A protein surface that mixes exposed hydrophobic side chains with acidic ones poses a double problem. A binder has to cover the greasy groups without stripping water from nearby carboxylates and leaving them unpaired. The site considered here, a largely helical face of a SirA family protein from Sulfolobaceae, was of this kind, and the binder was an antibody Fv. All structures were modelled, and computation, not measurement, decided whether each swap strengthened binding, weakened it or left it alone.

The target sequence, possibly one domain of the protein, was: MSEEVDLTKQSGGCGANSPAVTLMKTWLEKGGNRNIKVVATPGVQVDQVEMWVAAMSEQGVKLIEKKIEDGKVVFTISLP

The starting antibody was: VH: EVTLKESGPALVKPTQTLTLTCTFSGFSFSTSPVAIGWIRQPPGKALEWLANILWSGYKYYNPSLKNRLTISKDTSKNQVVLTMTNMDPVDTATYYCARTRTLGFDVWGQGTMVTVSS VL: DIQMTQSPSSLSASVGDRVTITCLASEDIHLELAWYQQKPGKAPKLLIYAASLLKSGVPSRFSGSGSGTDYTLTISSLQPEDFATYYCQQALDYPPTFGGGTKVEIK

Computed backbone of the complex, before any changes:
């Protein structure tokens, strides 16, 4: 049902390991019609997740919830 | 409606510093996860990216021009300012500011032509 | 830096023709590619992002495709208003870089 994407386990914040590439791959490979949880480190990762959701809003992606847990940011994102 | 507009001098002498201001409306850095960037285009030539500033304050510069560029923002005025030092005739171009939300520049200003000449 | 090579640099086509423009990246850009249209004296206009997603309001005769290093913009039936220069841009990594442009002339 719900899937967790943990960006904090990736060493790169740009290029092939960026949040945008990771989230796009998750959507394309595992499909939509679901919510996913995304765990990010405060700072540039969080900014990149927020920008990706805003950019993909035209395609139906929505931010459901944003929380801080144990010094990390946890997003719940709806993938259509 | 989202709009951006560039302002600054049309003529700059070699070695002088160029200061350009991008004033935008229809969104705010306080409410939107966006970035503003600067892109230039010499007459008849391709586009060249200069710098981005994120709403959070993170900044990115074209590494070939890094020592000449400074980008800053004023959130309360909805402005982004670019400075470029030591201008040369090869820097003659139309300078654009544009908005991005990571996947391309989705809204552009009309551009401002800057000529660098004695 | 990721270099973007665009071809052809110019082309002439008739109204109704299918037009194909190619963009080659120096490394895998993972579908992080945008296409822009620019008319003389105007700012660029975003047409396509993420290689194949049409920006709202862009006519359906425009399409994007590709993967890895090779990407294509297609205009299925060229219209008089499509006379412009087209640019690709990789959005994977800083610095974002543009192709050299393709000038489309109607003949």
């Amino acid at each position: 049902m719900s899937e967790e994407v943990d960006l904090t386990k990736q060493s790169g914040g740009c290029g092939a390991n960026s949040p945008a590439v990771t989230l796009m791959k998750t959507w394309l490979e595992k499909g939509g019609n679901r919510n996913i949880k995304v765990v990010a480190t405060p700072g540039v990762q969080v900014d990149q997740v927020e920008m990706w959701v805003a950019a993909m809003s035209e395609q139906g992606v929505k931010l459901i919830e944003k929380k801080i847990e144990d010094g990390k940011v946890v997003f719940t994102i709806s993938l259509p | 409606e989202v709009t951006l507009k560039e302002s600054g001098p049309a003529l700059v002498k070699p070695t002088q510093t160029l200061t350009l201001t991008c004033t935008f409306s229809g969104f705010s850095f306080s409410t939107s996860p966006v970035a503003i960037g600067w892109i230039r285009q010499p007459p008849g030539k391709a586009l060249e990216w200069l710098a981005n500033i994120l709403w959070s304050g993170y900044k990115y510069y074209n590494p070939s021009l890094k020592n000449r560029l400074t980008i800053s923002k004023d959130t309360s005025k909805n402005q982004v300012v670019l400075t470029m030092t030591n201008m040369d005739p090869v820097d003659t171009a139309t300078y654009y500011c544009a908005r991005t939300r990571t996947l391309g520049f989705d809204v552009w200003g009309q551009g401002t032509m800057v000529t660098v000449s004695s | 830096d990721i270099q973007m090579t665009q071809s052809p640099s110019s082309l002439s086509a008739s109204v109704g023709d299918r037009v194909t423009i190619t963009c080659l990246a120096s490394e895998d850009i993972h579908l992080e590619l945008a296409w822009y249209q620019q008319k003389p004296g105007k700012a660029p206009k975003l047409l396509i992002y993420a290689a194949s997603l049409l920006k709202s309001g862009v006519p359906s005769r425009f399409s994007g495709s590709g993967s890895g290093t090779d990407y294509t913009l297609t205009i299925s039936s060229l219209q008089p208003e499509d006379f412009a220069t087209y640019y690709c841009q990789q959005a994977l990594d800083y610095p974002p870089t543009f192709g050299g442009g393709t000038k489309v002339e109607i003949k």

HC and LC mark the antibody's heavy and light chains, each numbered sequentially, and residues without a prefix belong to the target. At the outset, HC P33, HC L54 and HC W55 gathered around M51, while HC S56 hydrogen-bonded to D47. The CDR-H3 loop lay along M51, A54, A55 and M56. The light chain covered G15, A16 and V21 in one area and hydrogen-bonded to E58 and Q59 in another. Each candidate was made from, and compared with, the parent sequence, meaning the best design up to that point.

The first candidate combined HC P33A in CDR-H1 with HC Y58F in CDR-H2, and was a poorer predicted binder. Alanine still rested against E50 and M51, and phenylalanine kept the tyrosine's contacts with G43, V44 and D47. The contacts therefore did not explain the decline, and neither swap could be blamed individually. Both were discarded.

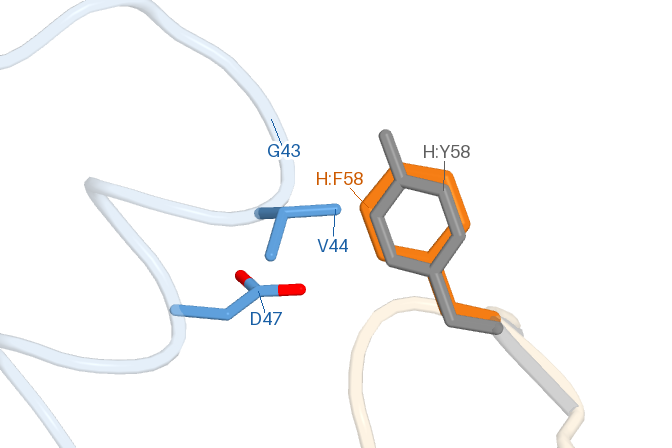
HC Y58F is shown with the old side chain in gray, the new one in orange and target residues G43, V44 and D47 in blue. The close-ups each come from a single predicted structure, whose polar contacts are dashed; the text goes by what most predictions agree on, which may be fewer bonds.

With LC D93R in CDR-L3, computed binding went down. The aspartate had lain against G15 in a target loop, but the arginine could not be placed reliably. A longer side chain of opposite charge may have suited that loop less well, although no dependable geometry supported the inference.

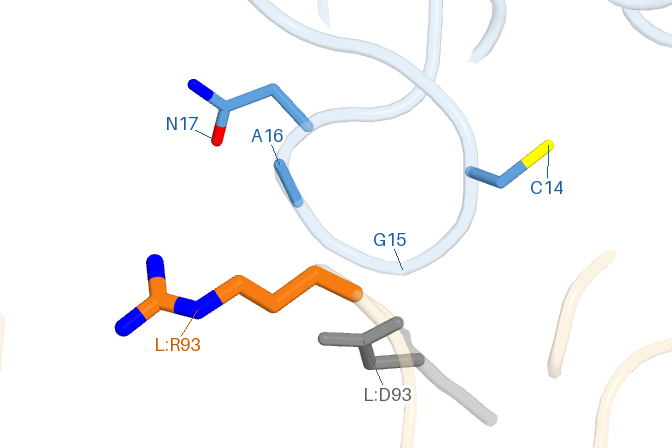
LC D93R is shown beside target residues C14, G15, A16 and N17.

The single swap HC P33T was predicted to diminish binding greatly. Proline had fitted against E50 and M51, whereas the threonine's position was uncertain. Proline offers a compact nonpolar ring and restricts the backbone, so a branched, hydroxyl-bearing replacement could have disturbed either the local fit or the shape of CDR-H1.

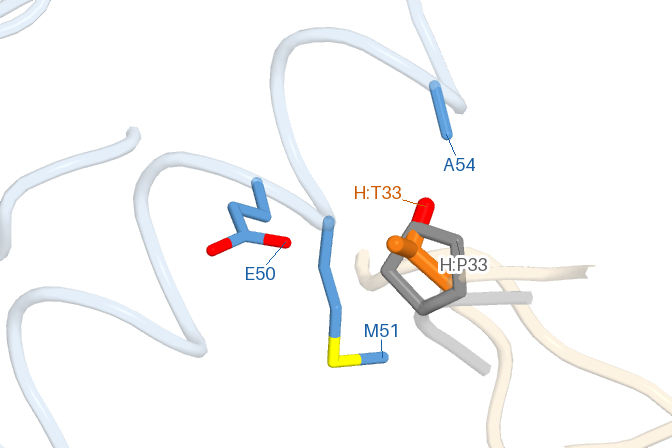
HC P33T is shown with target residues E50, M51 and A54.

A candidate pairing HC P33I with LC E32R underperformed badly in silico. In the parent sequence, the proline met E50 and M51 and the CDR-L1 glutamate met V21. Neither replacement had a trustworthy modelled position, and the effect of added bulk on one chain could not be separated from that of charge reversal on the other.

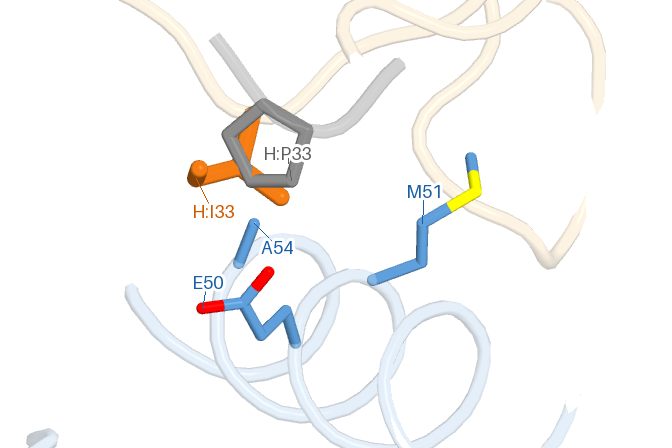
HC P33I appears next to target residues E50, M51 and A54.

HC P33I was then combined with HC Y58K, giving a far poorer predicted binder. Again the new side chains could not be located with confidence. Along with the proline, this candidate gave up the aromatic ring that had covered G43, V44 and D47. Isoleucine, shared with the previous candidate, was a natural suspect, but it was never tested alone. The starting antibody remained the parent sequence.

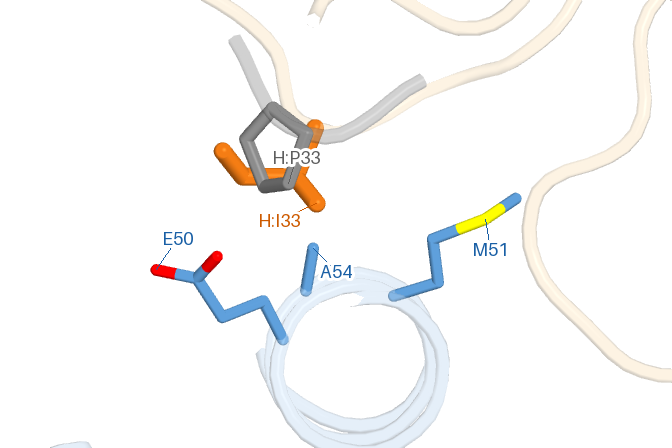
HC P33I is drawn for this candidate with target residues E50, M51 and A54.

The adjacent CDR-H3 swaps HC R101K and HC T102L were together predicted to boost binding. Lysine kept the positive charge and lay against A54 and A55, as arginine had. Leucine retained the threonine's contact with M51 and also reached W52. A larger nonpolar side chain suits a surface of methionine and tryptophan, which offered a plausible explanation, though neither swap was isolated. Both were carried into the new parent sequence.

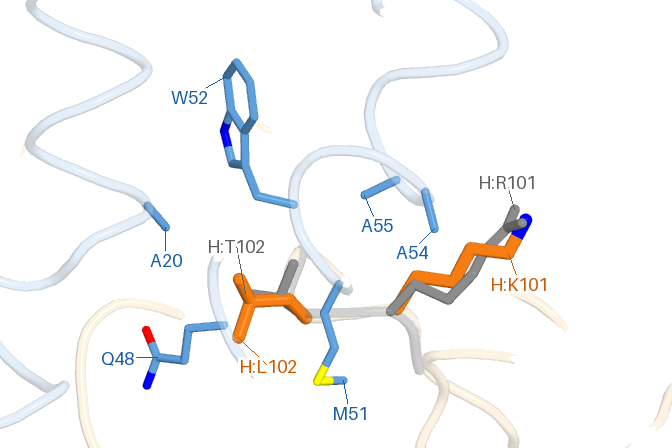
HC R101K and HC T102L are shown among target residues A20, Q48, M51, W52, A54 and A55.

On this background, HC P33G sent computed binding sharply down. Glycine only grazed E50, M51 and A54, where proline had sat closely against E50 and M51. A new contact between HC L102 and A20 did not compensate. Removing the ring probably cost both packing surface and backbone rigidity, and the swap was dropped.

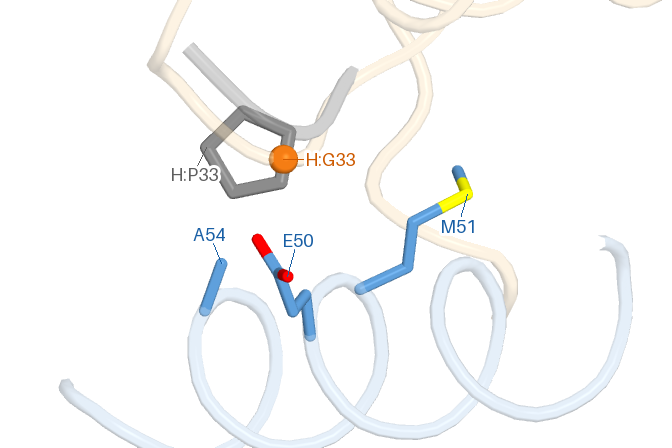
HC P33G is shown facing target residues E50, M51 and A54.

LC D93I left computed binding essentially unchanged. The aspartate rested on C14 in the current parent sequence, while isoleucine made only glancing contact with G15. Because a hydrocarbon could stand in for the carboxylate, the negative charge seemed to contribute little here. The parent sequence was retained.

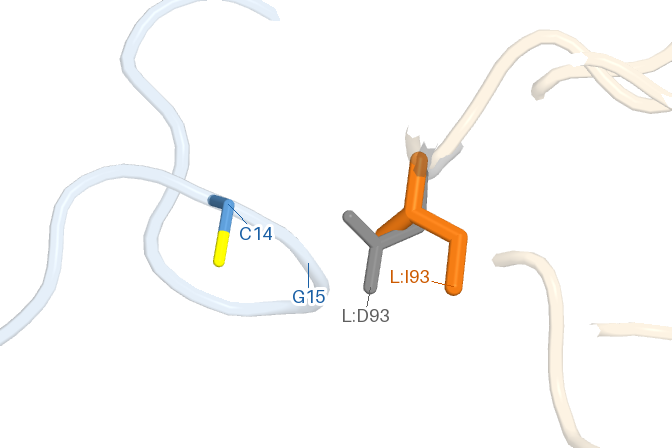
LC D93I is shown near target residues C14 and G15.

The next candidate, carrying HC W55Y in CDR-H2, outperformed the parent sequence in silico. Tryptophan had pressed against D47, E50 and M51 without hydrogen-bonding to them. Tyrosine still packed against D47 and M51, but also formed hydrogen bonds with D47 and E50. Nearby, HC P33 gained contact with A54, and HC L54 recovered contact with D47. The phenol appeared to match the mixed surface, supplying a ring for the methionine and a polar group for the acidic surroundings. This candidate became the parent sequence.

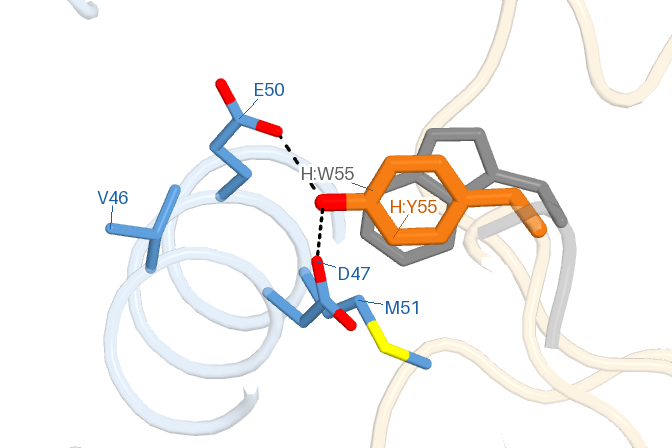
HC W55Y is shown with target residues V46, D47, E50 and M51.

HC P33G, tried again with the tyrosine in place, was predicted to be very harmful. Close packing against E50, M51 and A54 dwindled to faint contact. Elsewhere, HC Y58 lost its contact with D47, HC L102 with Q48, and HC L103 with A55, although HC Y55 gained packing against E50 and HC L102 against A20. These scattered shifts suggested that the proline helped to seat the other heavy-chain loops as well as its own.

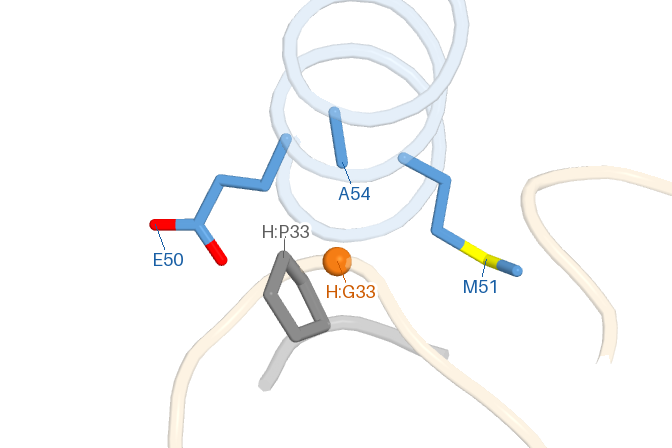
HC P33G is drawn alongside target residues E50, M51 and A54.

LC A50I in CDR-L2 and LC L92Q in CDR-L3 together made a poorer predicted binder. Isoleucine packed against M24, which alanine had scarcely reached. Glutamine stayed against G15, but the backbone-to-backbone hydrogen bond with that residue disappeared. HC Y58 also drew away from G43 and D47, and HC L102 from W52. The local gain may have been outweighed by a poorer overall fit, though either swap could have been responsible. Neither was kept.

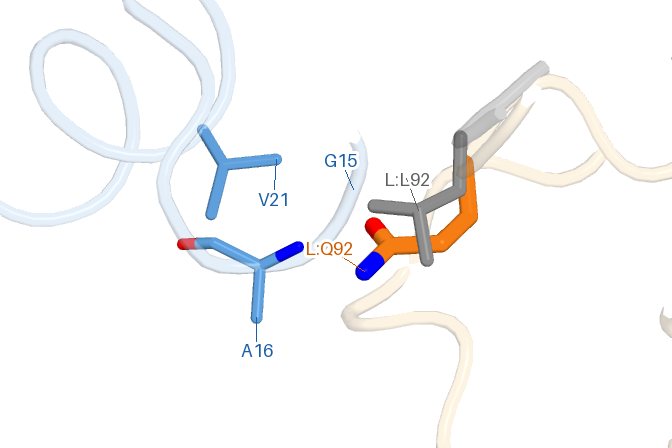
LC L92Q is shown beside target residues G15, A16 and V21.

HC Y55N was predicted to diminish binding. Asparagine made no lasting contact with the target, forfeiting the tyrosine's hydrogen bonds to D47 and E50 and its packing against D47 and M51. HC P33 lost contact with A54, and HC Y58 with G43 and D47. An amide can donate hydrogen bonds, but this one was probably too short to reach the same partners.

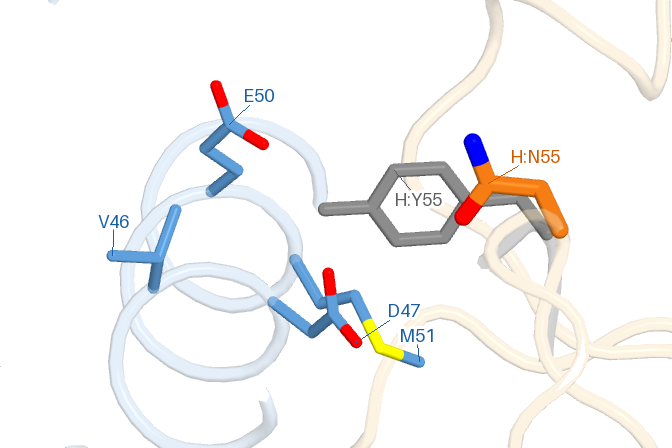
HC Y55N is shown with target residues V46, D47, E50 and M51.

When HC Y55R was paired with HC L102V, computed binding went down steeply. Arginine replaced the tyrosine's interactions with a salt bridge to E50. Valine kept W52 and picked up A55, but no longer reached Q48 or M51. HC S56 gained a backbone hydrogen bond to D47, while HC P33 parted from A54, HC L54 from M51, and HC Y58 from G43. Reduced coverage of M51 was a plausible cause, but the valine's share of the damage was unknown.

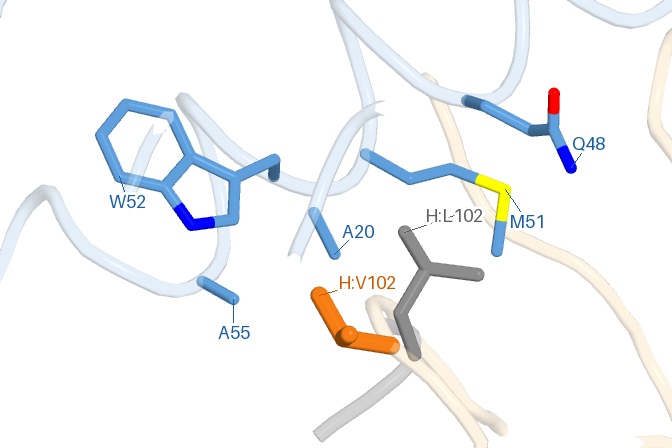
HC L102V is shown among target residues A20, Q48, M51, W52 and A55.

The conservative swap LC D93E was predicted to be harmless, but brought no gain and was not adopted. Aspartate now lay against both C14 and G15, whereas the longer glutamate merely brushed them. As with isoleucine, looser contact carried no evident cost, implying that this side chain supplied little of the predicted affinity.

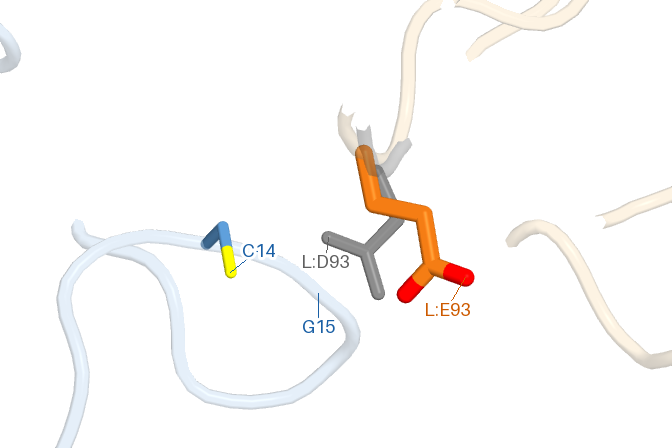
LC D93E is shown near target residues C14 and G15.

A candidate with LC L54K in CDR-L2 performed about as well as the parent sequence in silico. Leucine and lysine alike had only marginal contact with E58 and Q59, and the added positive charge formed no salt bridge. LC Y49 lost its packing against E58 without an apparent penalty. The swapped position was probably too peripheral to exploit the acid, and leucine stayed.

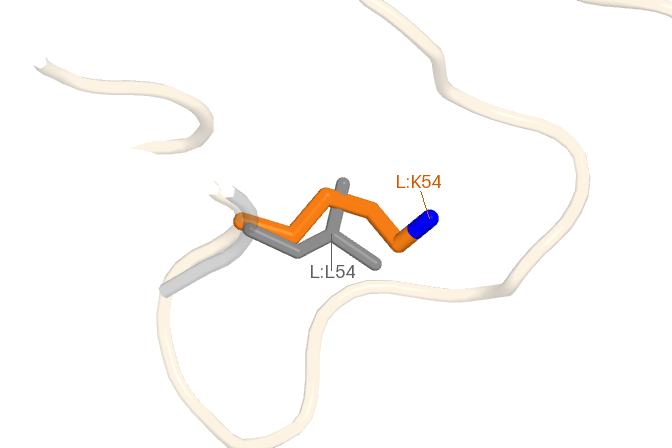
LC L54K is shown with no target residue close enough to be drawn.

HC Y55R on its own gave a far poorer predicted binder. Arginine again formed a salt bridge with E50, at the expense of the tyrosine's hydrogen bonding and its packing against D47 and M51. HC L54 lost contact with M51, and HC Y58 with G43 and D47. The arginine was thus enough to cause a large decline without the valine swap. Charge pairing apparently could not replace a well-fitted aromatic ring, and the parent sequence stood.

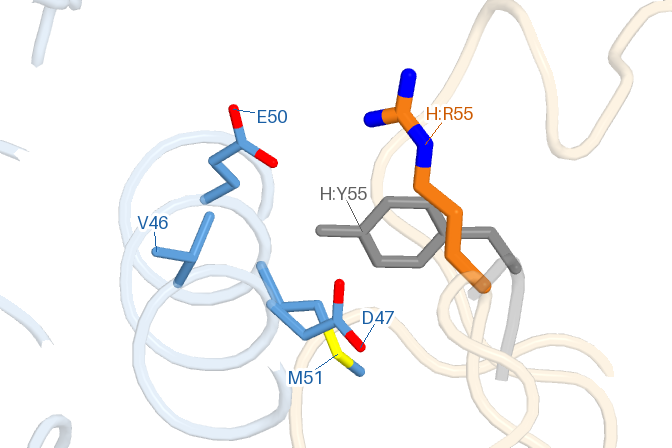
HC Y55R is shown with target residues V46, D47, E50 and M51.

The best design overall carried HC W55Y, HC R101K and HC T102L, with the light chain unchanged. It was a far better predicted binder than the starting antibody, and its interface was modelled with confidence. Its sequence was: VH: EVTLKESGPALVKPTQTLTLTCTFSGFSFSTSPVAIGWIRQPPGKALEWLANILYSGYKYYNPSLKNRLTISKDTSKNQVVLTMTNMDPVDTATYYCARTKLLGFDVWGQGTMVTVSS VL: DIQMTQSPSSLSASVGDRVTITCLASEDIHLELAWYQQKPGKAPKLLIYAASLLKSGVPSRFSGSGSGTDYTLTISSLQPEDFATYYCQQALDYPPTFGGGTKVEIK

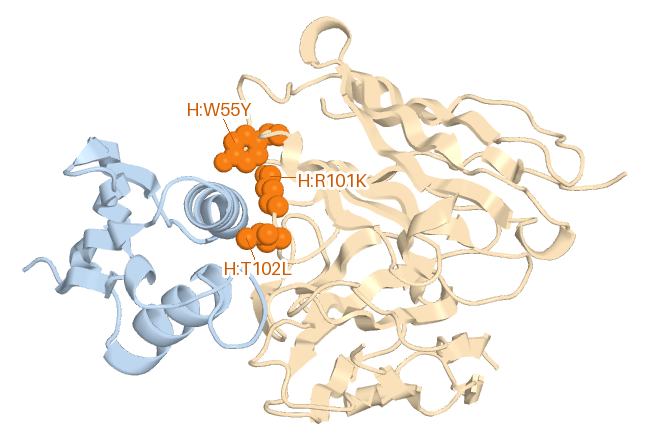
The final complex is shown with the target in pale blue, the antibody in pale orange and the side chains that differ from the start as orange spheres.

Taken together, the predictions favored close packing around M51, with polar partners for the neighboring acids. At HC position 33 this meant proline, since every candidate that replaced it fared worse. At HC position 55 it meant tyrosine, an aromatic side chain that also hydrogen-bonded to D47 and E50, supported by nonpolar HC L54, hydrogen-bonding HC S56 and aromatic HC Y58. In CDR-H3, the favored pair was HC K101 against A54 and A55 with HC L102 spanning Q48, M51 and W52, while HC L103 covered A55 and M56.

On the light chain, the favored model used LC Y49, LC K55 and LC S56 to engage E58 through hydrogen bonding and a salt bridge, and LC L92 to make a backbone hydrogen bond with G15. LC position 54 tolerated lysine, and LC position 93 tolerated isoleucine or glutamate, though not arginine. Above all, the predictions argued against removing the CDR-H1 proline, trading the ring at HC position 55 for a short amide or a long cation, and accepting a new local contact at the cost of packing across the heavy chain.